# Nanobody design against a CheW-like domain

This site on a CheW-like domain-containing protein from Deinococci poses a problem of mixed chemistry. A helix sets nonpolar side chains beside a lysine and a glutamate, while the neighboring strand presents arginines, tryptophans and polar backbone groups. A binder has to cover greasy surface without leaving buried charges or hydrogen-bonding groups unpaired.

Target sequence: MDAIRGEATVAGRRGVLVADERVGLVWEAAVAVGEFKELVEHCGLGNLLEVSDSSGSYRAMARRWWVLPLGDEMLVRIALERVMAA

Starting nanobody: QVQLQESGGGLVQAGGSLRLSCAASGRTFGINLMGWYRQAPGKERELVATITSNGYADYADSVRGRFTIARDNAKNTVYLQMNSLNPEDTAVYYCNAFRVYQGEPGFDDYWGQGTQVTVSS

In silico complex, binder last:
């Protein structure tokens, strides 16, 4: 039972957060094909991502991703794991 | 692993045309995006054109309307048709193939050796 949590910005890009029953917190966005590679490389290098949603701002790491071509865009789903500061 | 072999570069006069080819071999299943980048002397490498596995093409503004990217999935080959060339198109052109592993961490980013395109005035 997946539920949309709401709009969220990850690394300065708008998308939506979804609570996926099997995966956990997932960010979804439609990304222009020309920007897709840079986004995936940034996430895949283990960078901490700045996340802003209705609860505030926090840092997360991308743990898994899925991509699907959708016309002139790539639909990207990114499983996020929140990183807790000490 | 994936090997990319470019061909078709050379010397051409302004206003002329060239067609670049990039043949991919090896473990080519699942490549999401192929494309062409170029690098002129003293400049950073820049995106020229990309094409998705389902055939959607996108172009840099500087080449839109003059260049056409096409993909032949049966041959694992991508082409760049370059028309109305001008001296500012002079660069080494690199083929790129990009693959994301679905539902897992990781990606592959493959580059060819490059092919020189020189446009004389």
């Amino acid at each position: 039972m997946d539920a949309i949590r709401g709009e969220a910005t990850v690394a300065g890009r708008r998308g939506v957060l979804v609570a996926d029953e099997r995966v956990g917190l997932v960010w979804e966005a439609a990304v222009a094909v020309g920007e897709f590679k840079e986004l995936v490389e940034h996430c895949g290098l283990g960078n901490l991502l700045e996340v802003s949603d209705s609860s505030g701002s926090y840092r997360a790491m991308a743990r898994r991703w899925w991509v699907l071509p959708l016309g002139d865009e790539m639909l990207v789903r990114i499983a996020l794991e929140r990183v807790m500061a000490a | 692993q994936v090997q990319l072999q470019e061909s078709g570069g050379g010397l051409v006069q302004a206003g002329g045309s060239l067609r670049l080819s990039c043949a991919a071999s090896g473990r080519t299943f699942g490549i999401n995006l192929m494309g062409w980048y170029r690098q002129a002397p003293g400049k950073e490498r820049e995106l020229v054109a990309t094409i998705t596995s389902n055939g959607y093409a996108d172009y840099a503004d500087s080449v839109r309307g003059r260049f056409t990217i096409a993909r032949d999935n049966a041959k694992n080959t991508v082409y760049l048709q370059m028309n109305s060339l001008n001296p500012e198109d002079t660069a080494v052109y690199y083929c790129n193939a990009f693959r994301v592993y679905q539902g897992e961490p990781g990606f592959d980013d493959y580059w060819g050796q490059g092919t020189q395109v020189t446009v004389s005035s």

Residues are numbered sequentially along each chain, not by an antibody scheme. All structures and binding effects here are computed rather than measured, and may be mistaken.

The nanobody's CDR3 loop initially spans the target's helix and strand, while CDR2 meets target Val33, Pro69, Gly71 and Asp72. Each candidate is built on, and compared with, the best design so far, called the template.

1. N96Y and G103L replace an asparagine hydrogen-bonded to target Lys37 and a glycine whose backbone bonds to target Arg64 and Trp65. The candidate scores below the template. No reliable binding geometry emerges, and added bulk at either position may be responsible.

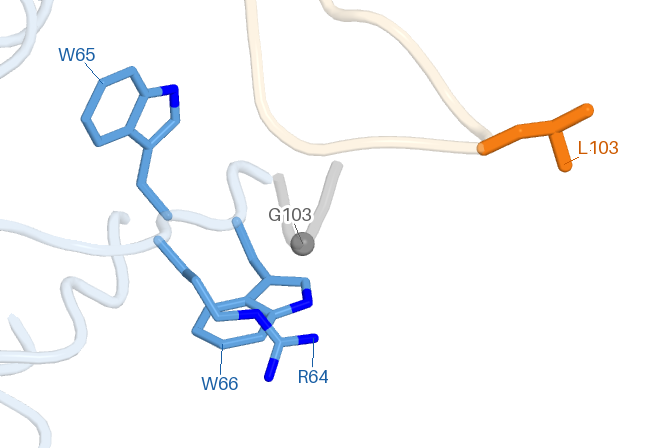
G103L overlaid on the template pose, with the old residue gray, the new one orange and target Arg64, Trp65 and Trp66 blue. Here and below, any dashes link polar atoms that lie close in one sampled model; some don't hold up in repeat predictions, and the text doesn't count them.

2. D109W changes a CDR3 aspartate that forms a salt bridge with target Lys37 and lies near the like-charged target Glu41. It scores far below the template, and its placement is uncertain. Trading the ion pair for a bulky ring probably costs more than relieving the repulsion gains.

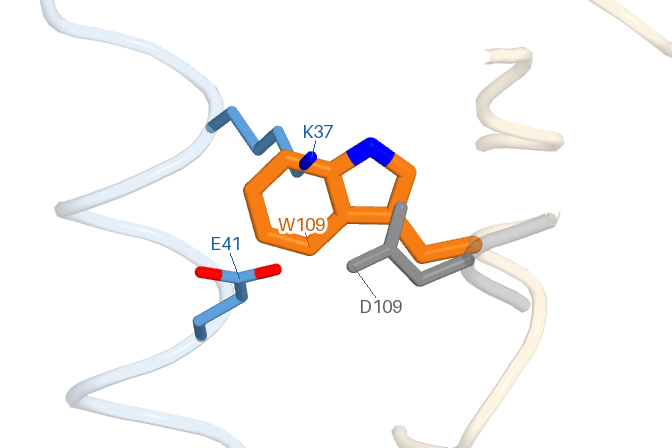
D109W overlaid on the template pose beside target Lys37 and Glu41.

3. F98V and F107W alter CDR3 rings that both rest on target Val40 and Glu41, with binder Phe98 also covering target Phe36 and Lys37. The pair scores far below the template and yields no dependable complex. Valine may leave the helix uncovered, or tryptophan may crowd it.

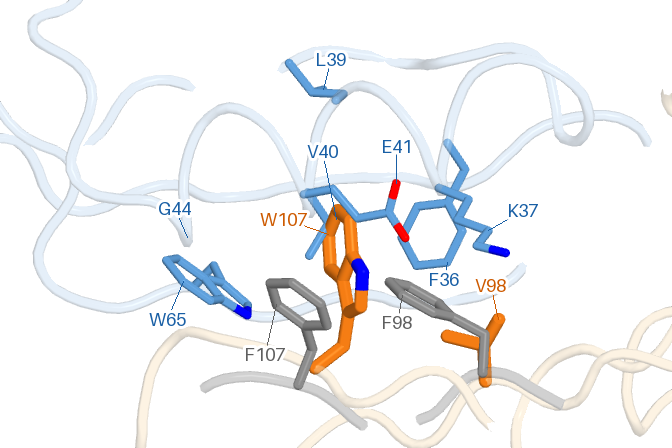
F98V and F107W overlaid on the template pose near target Phe36, Lys37, Val40 and Glu41.

4. Q102R replaces a glutamine that lies against target Trp66 and bonds to the target's Val67 backbone, while D109E lengthens the partner of target Lys37. Together they score far below the template, with no settled pose. Position 109 keeps its charge, so suspicion falls on its longer reach or on the new arginine.

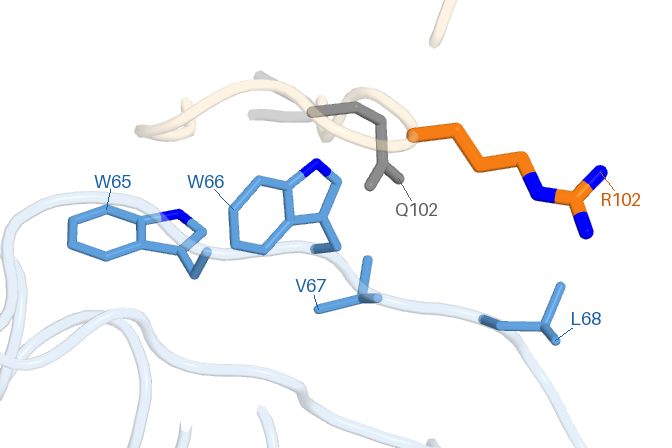
Q102R overlaid on the template pose by target Trp65, Trp66 and Val67.

5. E104S changes a glutamate that grazes target Arg64 and Trp65, and F107K changes the ring over target Val40 and Glu41. This candidate scores below the template and cannot be placed reliably. Lysine could attract the target's glutamate but may be a poor replacement for aromatic packing; the serine's share is unknown.

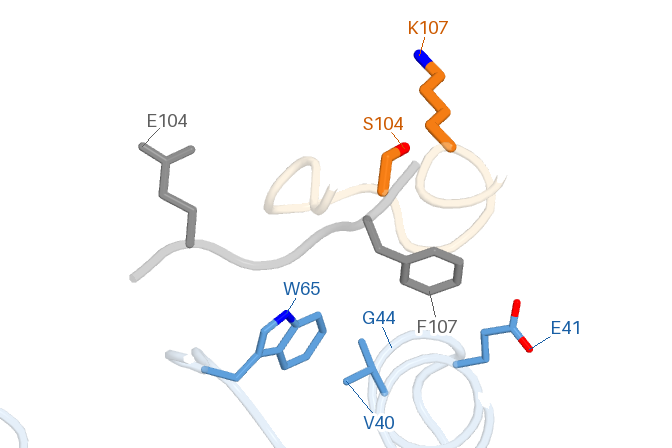
F107K and E104S overlaid on the template pose near target Val40, Glu41 and Trp65.

6. P105L replaces a proline that only brushes target Arg63 and Trp65, and F107Y adds a hydroxyl to the ring on target Val40 and Glu41. The result scores far above the template and takes its place. Binder Leu105 nestles against target Gly44, Ala62, Arg63 and Trp65, while binder Tyr107 keeps the helix contacts and reaches that tryptophan too. The backbones of binder Tyr101 and Glu104 also bond to it. In CDR2, Asp58 gains target Gly34 and Asn54 leaves target Pro69. Fuller packing between helix and strand is the likely benefit, though neither substitution is isolated.

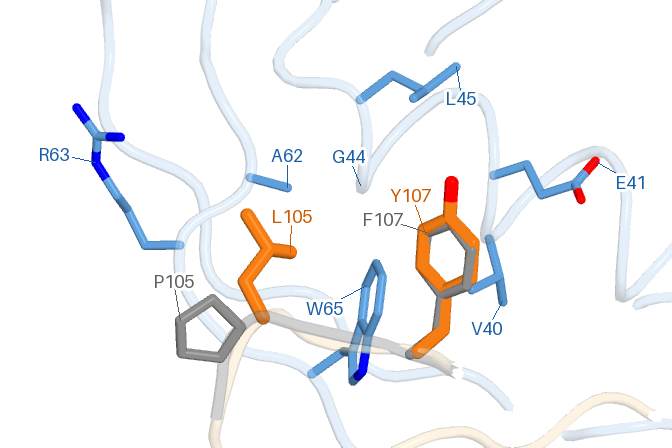
P105L and F107Y among target Val40, Glu41, Gly44, Ala62, Arg63 and Trp65.

7. G103E gives a side chain to the glycine whose backbone bonds to target Arg64 and Trp65. It scores below the template. The glutamate keeps the bond to target Trp65, forms a salt bridge with target Arg64 and touches target Trp66. However, binder Val100 loses target Val67, binder Asp58 loses target Val33, and binder Gly106 stops bonding to target Trp65. Accommodating the side chain appears to disturb more than the ion pair repays.

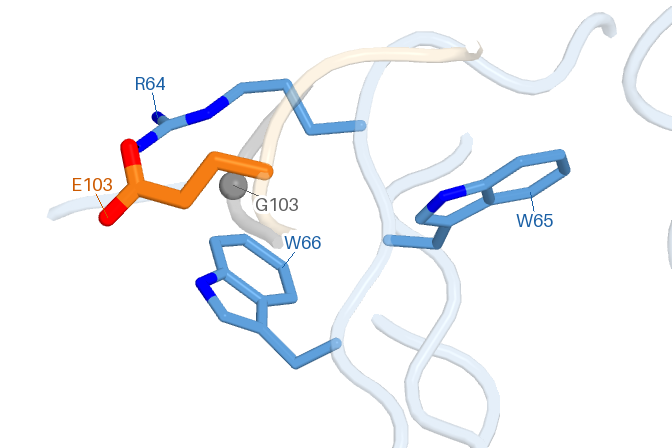
G103E with target Arg64, Trp65 and Trp66.

8. L33K replaces the CDR1 leucine on target Phe36, and D58E extends a CDR2 aspartate that contacts target Val33 and Gly34, bonding to the latter's backbone. The candidate scores far below the template, without a trustworthy pose. A charge against the target's phenylalanine is plausibly costly, and the longer acid may miss its hydrogen bond.

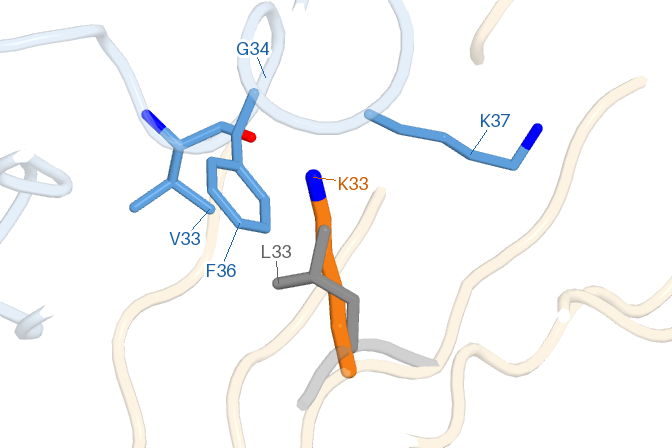
L33K overlaid on the template pose beside target Val33, Gly34, Phe36 and Lys37.

9. S53D puts an acid at a CDR2 position with no consistent target contact. Scoring above the template, it is carried forward. The aspartate only skims target Pro69, and binder Asp58 loses target Val33, so the contacts do not explain the gain.

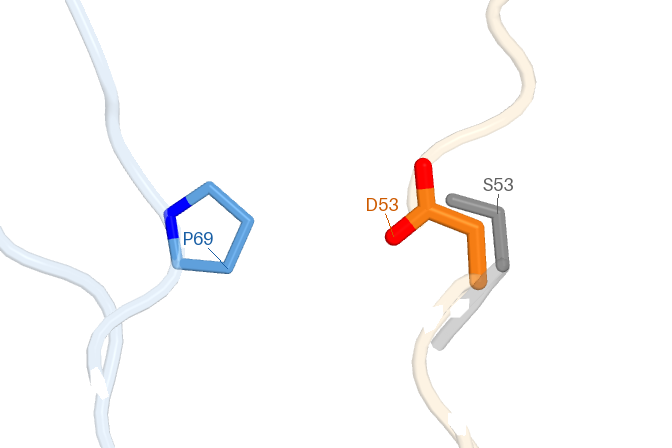
S53D near target Pro69.

10. L33D and G103E place acids at the leucine touching target Phe36 and the glycine paired with the target's Trp65 backbone. They score far below the template, leaving the binding mode unresolved. G103E is already unfavorable alone, and a carboxylate facing a nonpolar ring probably adds to the penalty.

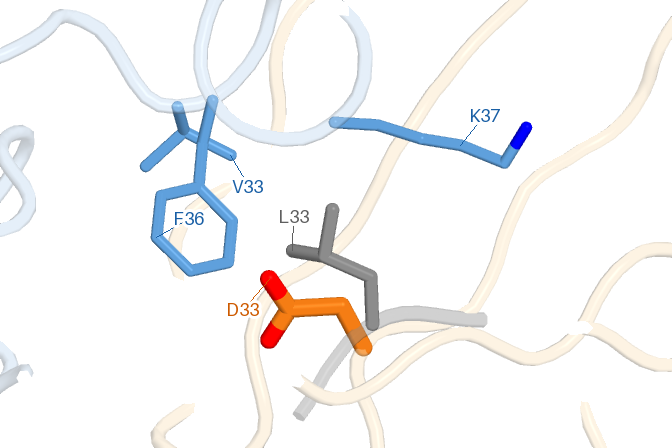
L33D overlaid on the template pose near target Val33, Phe36 and Lys37.

11. Y101R changes a residue whose backbone bonds to target Trp65, and L105P restores proline where leucine contacts target Gly44, Ala62, Arg63 and Trp65. This combination scores far below the template. Both new residues make only glancing contact, and binder Leu33 leaves target Phe36. Lost leucine packing is a likely cause, although the arginine may contribute.

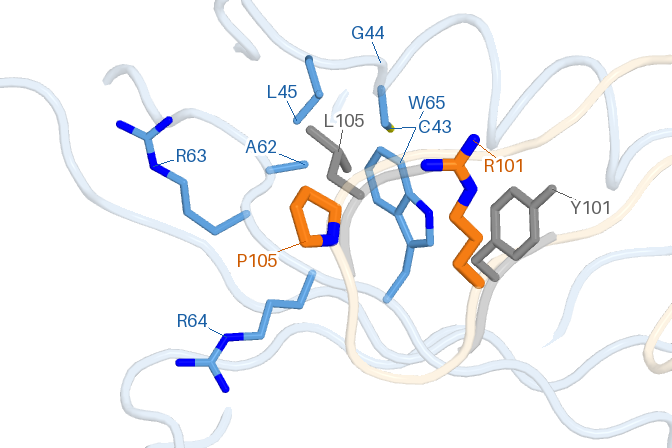
L105P and Y101R with target Gly44, Leu45, Arg63, Arg64 and Trp65.

12. G103V alters the glycine paired with target Trp65, and Y107L removes the ring spanning target Val40, Glu41, Gly44 and Trp65. The candidate scores far below the template and finds no convincing orientation. Branched valine may strain the loop, and leucine may cover less surface than tyrosine.

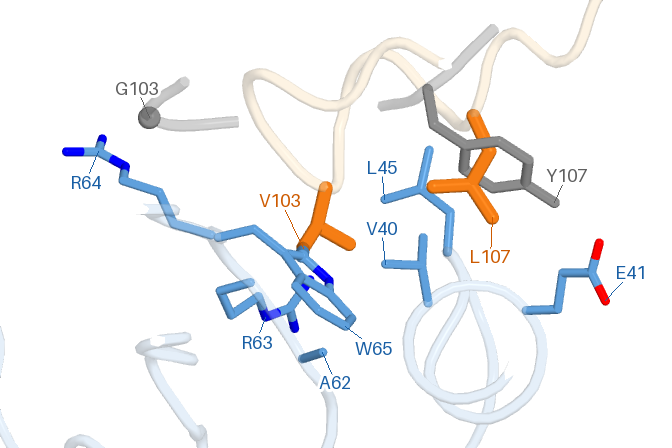
Y107L and G103V near target Val40, Glu41, Arg64 and Trp65.

13. Q102R, now alone, replaces the glutamine bonded to the target's Val67 backbone. It scores far below the template, with an uncertain pose. Arginine probably cannot reproduce the neutral amide's fit along the strand. This could account for candidate 4, leaving the effect of D109E open.

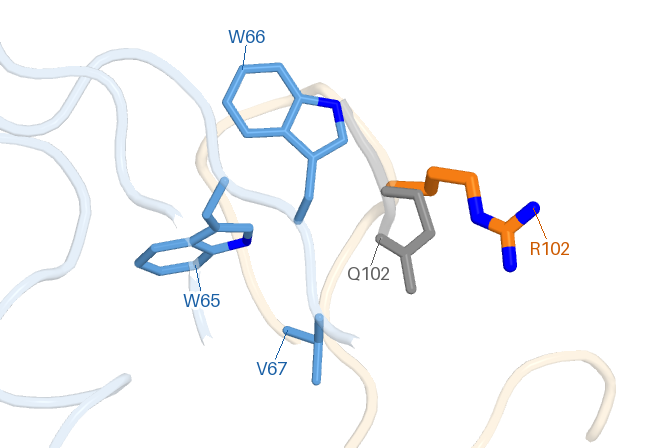
Q102R beside target Trp65, Trp66 and Val67.

14. Y56A trims the CDR2 ring lying on target Gly71 and Asp72, while N96R enlarges a residue now in faint contact with target Lys37. The pair scores far below the template and gives no reliable complex. Lost loop coverage and repulsion from the target's lysine are both plausible causes.

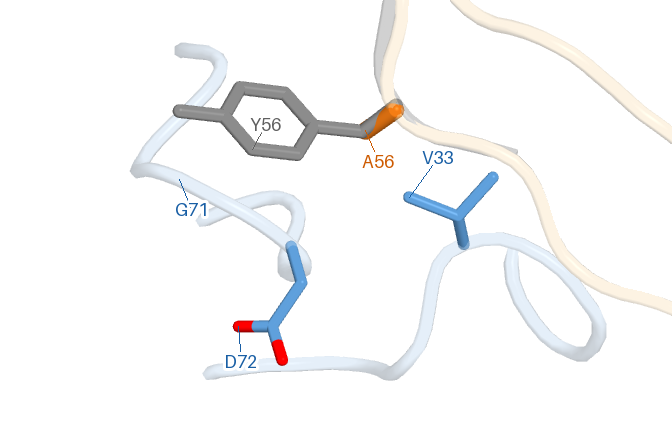
Y56A overlaid on the template pose with target Val33, Gly71 and Asp72.

15. T50M replaces a CDR2 threonine grazing target Val33 and Gly34, and G106I replaces a glycine whose backbone bonds to target Trp65. The candidate scores about level with the template, which is kept. Methionine now lies against target Val33 and Gly34, but isoleucine gives up the backbone bond. The effects may cancel, or both may be small.

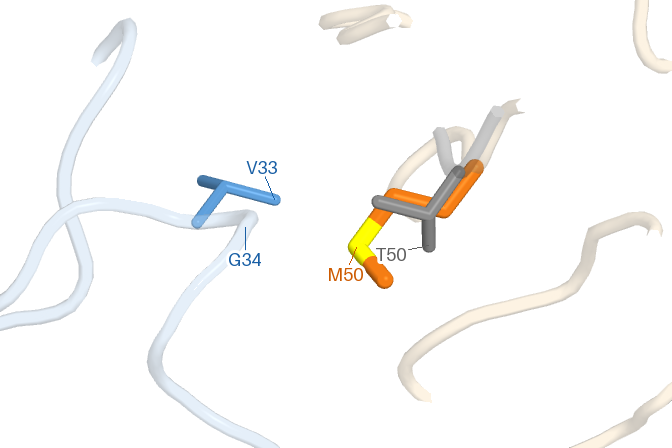
T50M with target Val33 and Gly34.

16. I51V shortens a CDR2 residue with no lasting target contact, and G106S changes the glycine bonded to target Trp65. This one scores above the template and succeeds it. The valine still makes no regular contact, and the serine only brushes target Trp65. Elsewhere, binder Glu104 gains a backbone-to-backbone bond with that tryptophan, and binder Asp58 regains target Val33. Either substitution may act indirectly by adjusting how the loops sit.

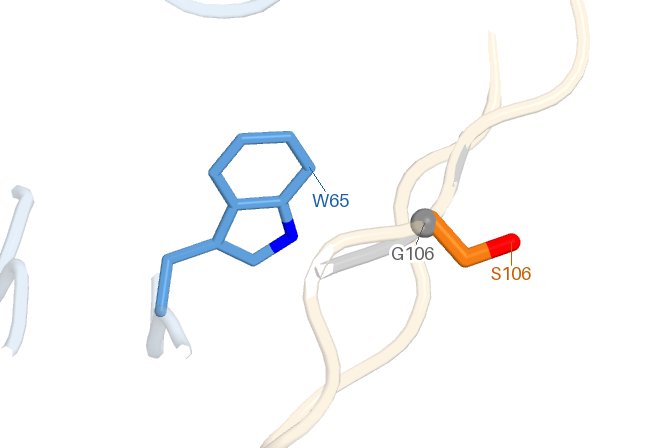
G106S beside target Trp65.

17. V100T makes the residue on target Phe36, Val40 and Val67 more polar, and L105S shrinks the leucine on target Gly44, Ala62, Arg63 and Trp65. The result scores below the template. Threonine loses target Val67, serine retains only target Trp65, and binder Tyr101 loses its backbone bond. Thinner nonpolar packing at either position is the probable cost.

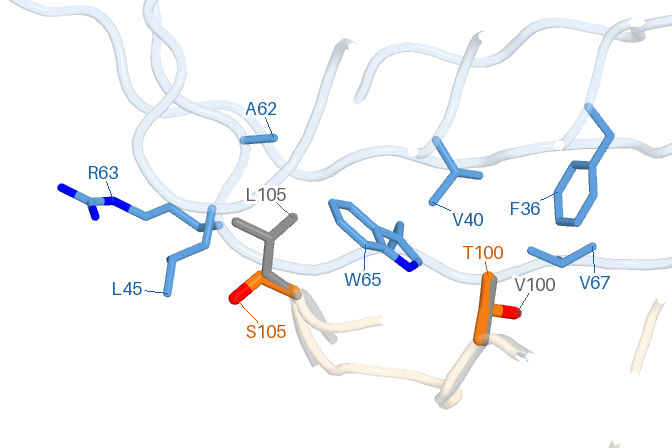
L105S and V100T among target Phe36, Val40, Ala62, Arg63, Trp65 and Val67.

18. N96R changes the asparagine lightly touching target Lys37, and L105F enlarges the leucine between target Gly44, Ala62, Arg63 and Trp65. The candidate scores far below the template, with no well-defined placement. The ring may be too large, but N96R also appears in candidate 14 and could explain both results.

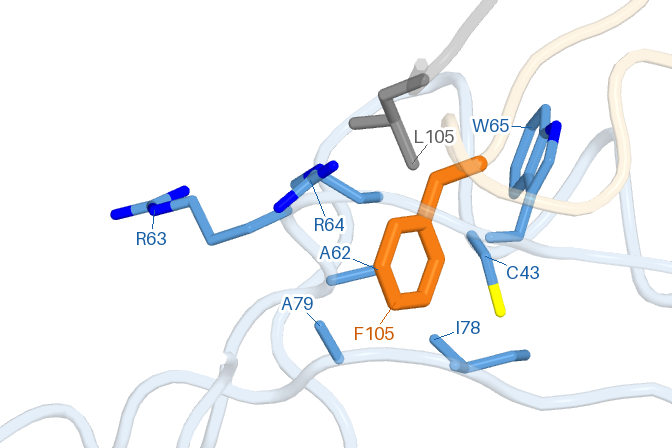
L105F overlaid on the template pose near target Cys43, Ala62, Arg63 and Trp65.

The best design is candidate 16, which carries I51V, S53D, P105L, G106S and F107Y. It scores far above the starting nanobody, and its interface is predicted with confidence.

Final sequence: QVQLQESGGGLVQAGGSLRLSCAASGRTFGINLMGWYRQAPGKERELVATVTDNGYADYADSVRGRFTIARDNAKNTVYLQMNSLNPEDTAVYYCNAFRVYQGELSYDDYWGQGTQVTVSS

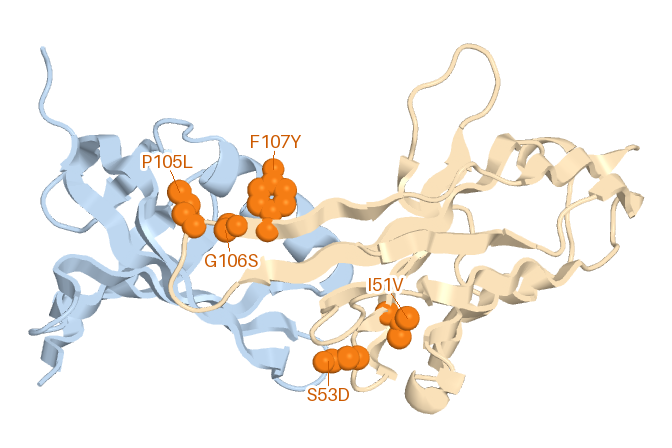
The final complex, with the target pale blue, the binder pale orange and side chains that differ from the start as orange spheres.

The predictions favor a CDR3 that covers the target's helix with nonpolar side chains and hydrogen-bonds along its strand, especially at target Trp65. On the binder, that means aromatic Phe98 and Tyr107, aliphatic Val100 and Leu105, and support from Leu33, Tyr56 and Asp58 in the other loops. Those preferences rest on paired substitutions. Single substitutions more directly support the amide of Gln102, glycine at 103 and an acid at 109 facing target Lys37. Binder Asp53 and the Val51 and Ser106 pair are also favored, despite little direct contact.

The predictions disfavor arginine at binder position 102, tryptophan at 109 and glutamate at 103, even though the last makes a salt bridge. With less certainty, they also argue against other side chains at 103, charge at 33, bulk at 96, and smaller or more polar replacements for Phe98, Val100, Leu105 and Tyr107.